# A minibinder on a Thermoplasmata winged helix-turn-helix domain

The binder covered a mostly helical patch on a winged helix-turn-helix domain-containing protein from Thermoplasmata. The target sequence may represent just one domain of that protein.

Target sequence: MKKKGKTFVLGNTNLTEEVGTNAGKIWKTLNIWGELDLPNLAKLADLNDKELFTALGWLAREDKVESDPSLRKWRLK

Starting binder, 94 residues: MSPEEALEEVVEMMESLEGYLSPEVRKKVRELAKLVEELGAKTVVEMLRKKDREATNEVKNAFLEALDEVEKADKKAGKELLEKVLEFLKLLRQ

One side of the patch held target residues K25, K28, T29, N31, I32 and W33, all helical. A loop carrying G34, E35 and L36 led on to the helical N40, K43 and L44, with D46 in a loop beyond. The binder faced this surface mainly with helices 4 and 5.

The structures and binding effects described here came from computer prediction, so they are plausible estimates and none was measured. Each design made one replacement in the parent, meaning the best design up to that point, and was compared with it.

## Helix 5 and the end of helix 3

L82E put a glutamate on helix 5 in place of a leucine that had rested against the target's K43. Due to L82E, the predicted interaction was undermined, and the starting binder remained the parent. The variant could not be placed on the target with confidence. Glutamate beside lysine may look like a natural pairing, but much of a lysine side chain is hydrocarbon, and the leucine had probably been covering that nonpolar stem.

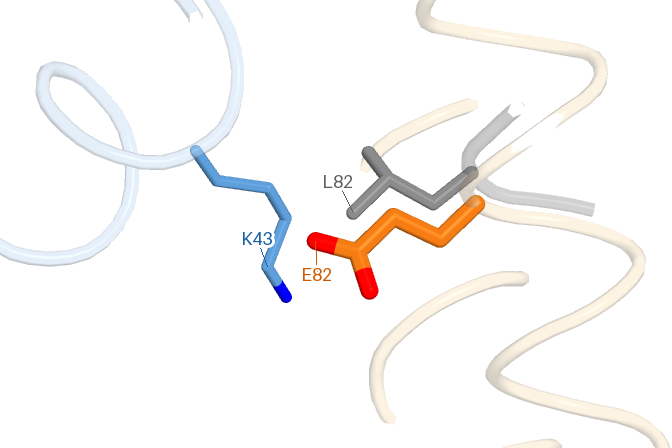
L82E beside the target's K43, with the old side chain in gray, the new one in orange and target residues in blue. These views use one predicted model apiece and draw its polar contacts as dashes; the text goes by what most predictions agree on, which may be fewer bonds.

L92A shortened a leucine further along helix 5 that had touched the target's I32. In silico, the variant's affinity declined relative to the parent, and L92 was kept. No reliable binding pose emerged. Alanine suits a helix well, so the likelier problem was that its methyl group could not fill the space the leucine had occupied next to I32.

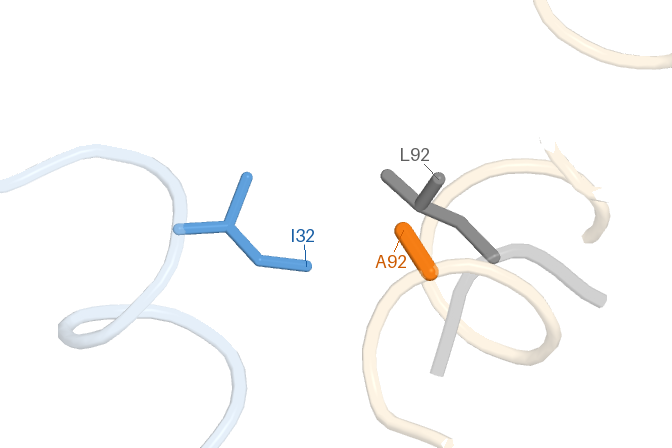
L92A and the target's I32.

K50G removed the side chain of a helix 3 lysine that had no stable contact with the target. In the K50G variant, the modelled interaction was preserved, and the parent stayed as it was. The glycine made no lasting contact either. The binder's neighboring K51 stopped packing against the target's N31, which suggested that this bit of packing contributed little.

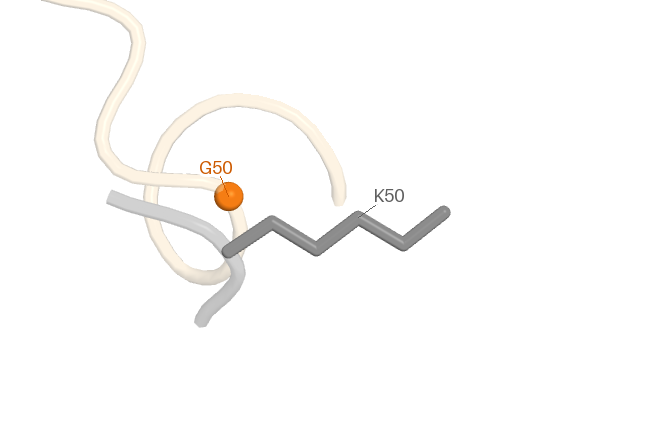
K50G, with no target residue near enough to be drawn.

L92E returned to the leucine beside the target's I32, this time with a glutamate. Predicted binding under L92E was impaired, so the leucine again stayed. The position of this variant on the target was uncertain. Glutamate has more reach than alanine, but its charge finds no partner in an isoleucine. Together, the two replacements suggested that position 92 needed both bulk and nonpolar character.

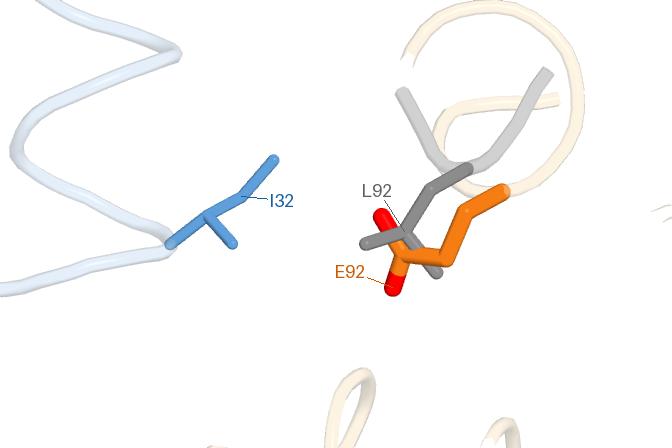
L92E next to the target's I32.

R93M replaced a helix 5 arginine that had lain against the target's K28 and I32 and formed a hydrogen bond with its T29. The change gave a better predicted binder, which became the new parent. Methionine kept the packing on K28 and I32 and gave up the hydrogen bond. It probably supplied the useful part of the arginine, a long and flexible chain, without bringing a positive charge close to the target's K28.

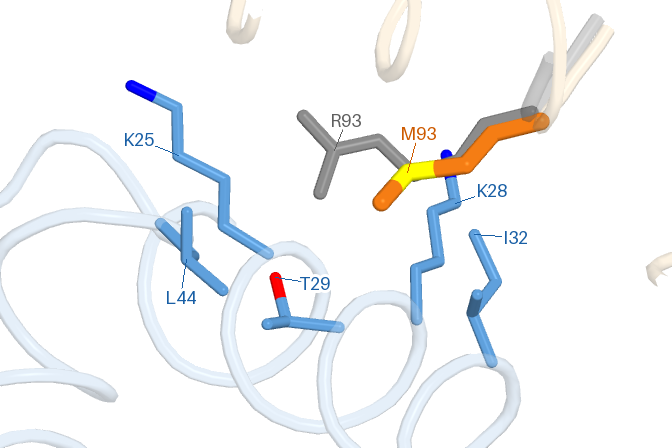
R93M among the target's K25, K28, T29, I32 and L44.

## Helix 4 opposite the target's K43

L67Y placed a tyrosine on helix 4, where the leucine had only grazed the target's K43. Due to L67Y, the predicted interaction was severely undermined, and the replacement was dropped. The modelling settled on no dependable arrangement of the complex. The leucine's faint contact did not explain so large a loss. Possibly the rigid ring crowded the interface or disturbed the binder's own helix packing.

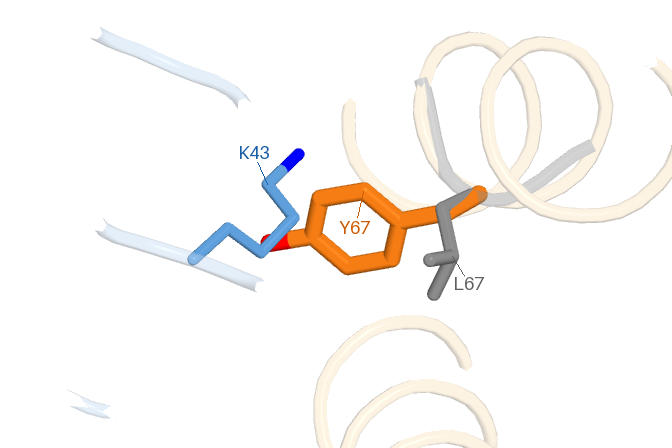
L67Y near the target's K43, with the variant superimposed on the parent's pose.

E71Y exchanged a glutamate one helical turn further on, which had formed a salt bridge with the target's K43. In silico, affinity fell far below that of the parent, which kept E71. There was no trustworthy pose from which to read new contacts. Tyrosine lacks the negative charge that complements a lysine, so losing the salt bridge was a likely cause, although the added bulk may also have mattered.

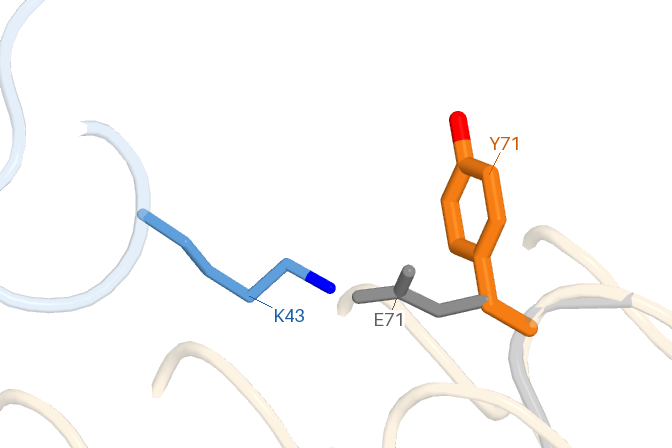
E71Y and the target's K43, with the variant overlaid on the parent's pose.

## Helix 5 between the target's T29, W33 and L44

L89H introduced a histidine in place of a helix 5 leucine that had been in contact with the target's W33 and L44. In the L89H variant, the modelled interaction was greatly strengthened, and this design, carrying R93M + L89H, became the parent. The histidine formed hydrogen bonds with the target's T29 and W33 and with the backbone of L44, and it also packed against T29. The binder's F88 and L92 gained contact with W33 as well. Although this part of the target looked hydrophobic, it offered a threonine hydroxyl, an indole NH and an accessible backbone. Histidine, whose ring can both donate and accept hydrogen bonds, probably satisfied polar groups that leucine could only cover.

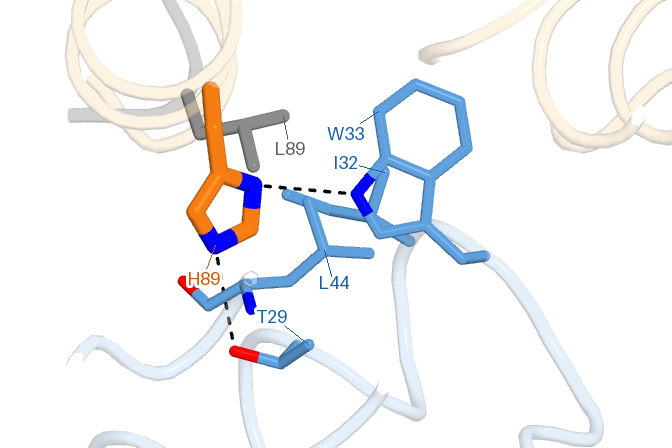
L89H surrounded by the target's T29, I32, W33 and L44.

H89T swapped that histidine, with its bonds to the target's T29, W33 and L44 backbone, for a smaller polar residue. Predicted binding under H89T was preserved, and the parent retained H89. Threonine packed against W33 and kept a hydrogen bond to it, while the links to T29 and L44 disappeared, as did the contact between the binder's L92 and W33. Since those losses cost little, the bond to W33 was plausibly the most valuable thing the two polar residues shared.

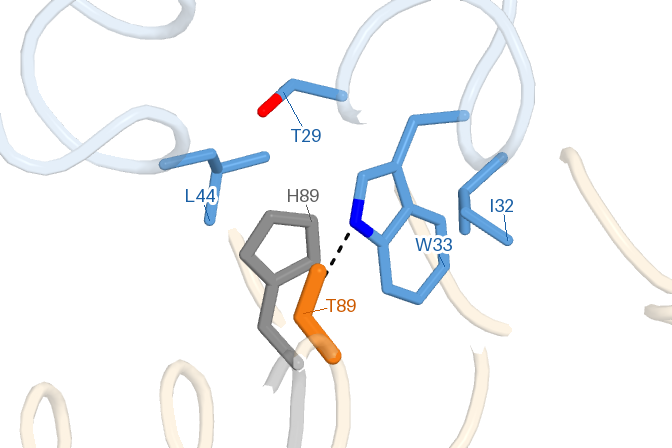
H89T with the target's T29, I32, W33 and L44.

## Helix 4 from the target's K43 to its loop

E71Y was made again, now in the parent carrying R93M + L89H, where the glutamate still formed its salt bridge with the target's K43. The result was a much worse predicted binder, and E71 was retained. This time the tyrosine could be seen to make no persistent contact with the target. The ring apparently offered nothing in return for the lost charge pair, and the gain at position 89 had not made E71 dispensable.

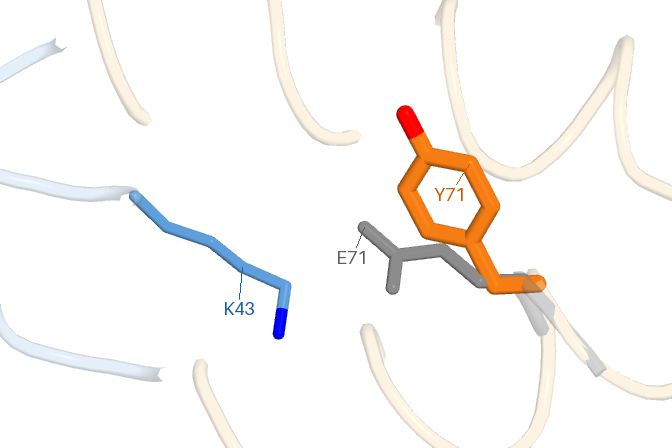
E71Y opposite the target's K43.

L64Y enlarged a helix 4 leucine that had sat against the target's N40 and L44. Due to L64Y, the computed interaction was heavily undermined, leaving the parent unchanged. Tyrosine touched the same target residues, while the binder's F63 lost its contact with W33. These modest changes did not clearly account for the size of the effect. One possibility was that the larger ring kept helix 4 from seating closely.

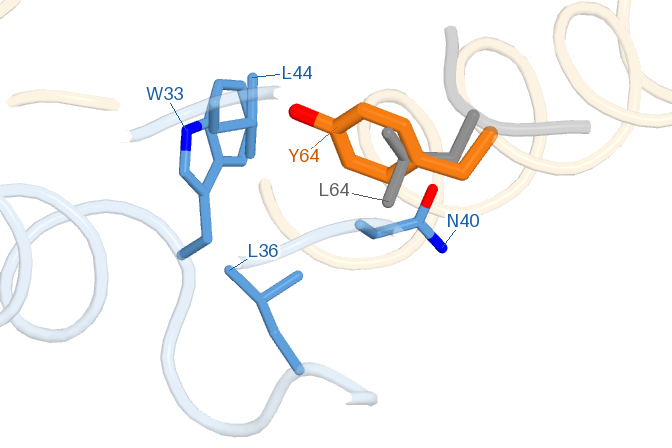
L64Y with the target's W33, L36, N40 and L44.

K60E reversed the charge of a helix 4 lysine that had hydrogen-bonded to the backbone of the target's W33 and E35 and packed against W33 and L36. In silico, the variant's affinity declined steeply relative to the parent, so K60 stayed. Glutamate still lay against W33, but the backbone bonds and the L36 contact were gone, and the binder's F63 again left W33. Lysine can donate hydrogen bonds to the backbone carbonyls exposed where a helix ends in a loop. A carboxylate cannot, and here it was probably repelled both by those oxygens and by the target's E35.

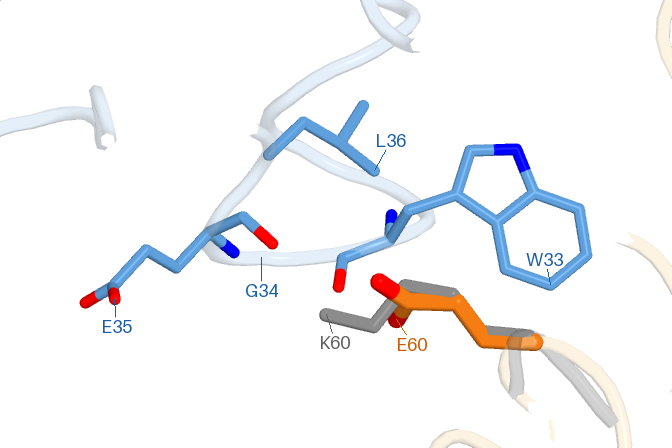
K60E at the target's W33, G34, E35 and L36.

## Around the target's I32 and W33

L48I exchanged a helix 3 leucine, which had no consistent contact with the target, for its isomer. In the L48I variant, the predicted interaction was strengthened, and the replacement joined R93M + L89H in the parent. The isoleucine only brushed the target's I32, which was hardly enough to explain the gain. Its different branching may have subtly adjusted how the binder's helices packed. The binder's F63 lost contact with W33 here too, so that loss alone was unlikely to explain the results of L64Y and K60E.

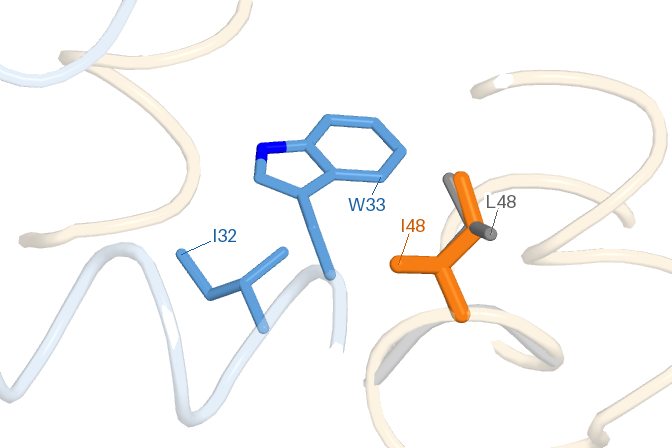
L48I near the target's I32 and W33.

H89V put a valine in place of the histidine, which in this parent packed against the target's T29 and L44 and hydrogen-bonded to T29, W33 and the L44 backbone. Predicted binding under H89V was impaired, and H89 was kept. Valine simply rested on W33, and the binder's L92 lost its contact with that tryptophan. Threonine, though tested in an earlier parent, offered a useful comparison: it has nearly the shape of valine and had also lost the L92 contact, yet it had matched histidine. Across leucine, histidine, threonine and valine, the ability to hydrogen-bond to W33 seemed to matter more than size.

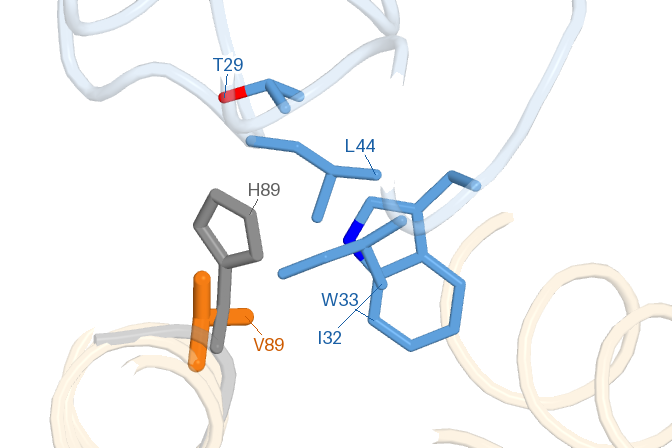
H89V facing the target's T29, I32, W33 and L44.

## Helix 2 and the early part of helix 4

E58I made a nonpolar residue of a helix 4 glutamate that had no regular contact with the target. There was essentially no change in predicted binding, and the replacement was not carried forward. The isoleucine did not engage the target either. The binder's F63 regained its contact with W33 without evident benefit, another sign that this contact was incidental.

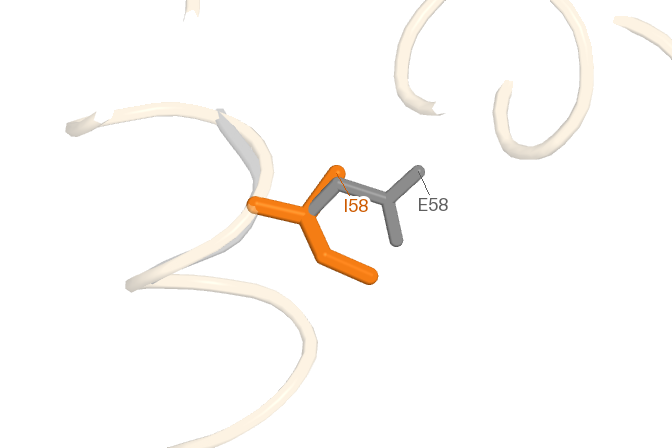
E58I, with no target residue within drawing range.

K27R substituted arginine for a helix 2 lysine that had made no sustained contact with the target. Under this replacement the modelled interaction was undisturbed, and the parent kept K27. The arginine also stayed clear of the target, although the binder's R53 picked up a hydrogen bond to the backbone of the target's I32. Keeping the same charge at a position outside the interface presumably changed little, and the extra bond brought no clear advantage.

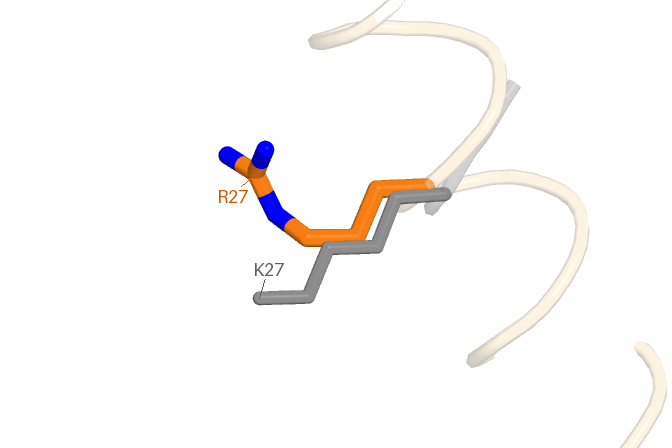
K27R, with no target residue close enough to show.

T56I replaced a helix 4 threonine that had leaned on the target's W33. In silico, the variant's affinity was on par with the parent's, and T56 stayed. Isoleucine leaned on W33 in its turn. Both residues branch at the beta carbon and could probably present a similar surface to the ring, with neither the hydroxyl nor the extra hydrocarbon making much difference.

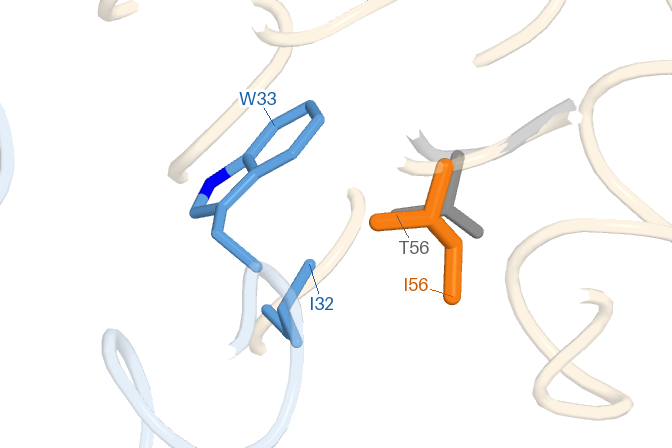
T56I beside the target's I32 and W33.

## The resulting design and the target's preferences

The best design overall carried L48I + L89H + R93M. It was predicted to bind far better than the starting binder, and its interface was modelled with confidence.

Final binder: MSPEEALEEVVEMMESLEGYLSPEVRKKVRELAKLVEELGAKTVVEMIRKKDREATNEVKNAFLEALDEVEKADKKAGKELLEKVLEFHKLLMQ

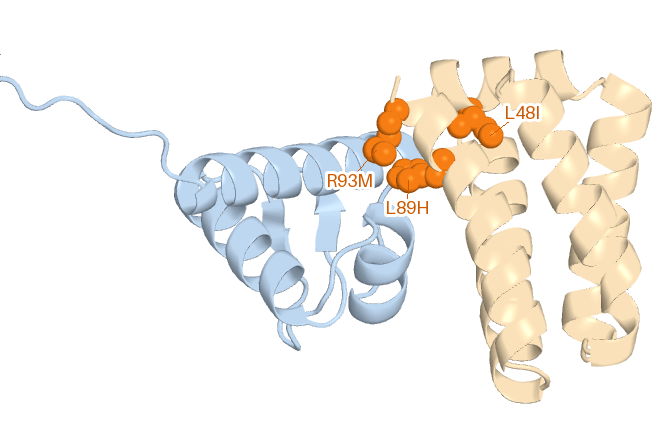
The whole final complex, with the target in pale blue, the binder in pale orange and the side chains that differ from the start as orange spheres.

The predictions favored a binder that enclosed the target's W33 while also satisfying the polar groups around it. Binder residues T56, V59, K60, F88 and L92 packed against this tryptophan, and position 89 did best with a side chain able to hydrogen-bond to it, either histidine or threonine. Lysine at 60 suited the backbone of the target's W33 and E35, and glutamate at 71 suited the target's K43.

Elsewhere the predictions favored aliphatic or flexible nonpolar side chains: leucine at 64 against the target's N40 and L44, leucine at 92 against I32, and methionine at 93 along K28 and I32. Leucine was also the preferred residue at 67 and 82, and isoleucine at 48. Binder residues K51 and L86 contacted the target's N31 and L44, respectively, but were never varied. Positions 27, 50, 56 and 58 tolerated the replacements tried.

The choices to avoid, by the same predictions, were tyrosine at 64, 67 or 71, glutamate at 60, 82 or 92, alanine at 92, and a purely nonpolar side chain at 89.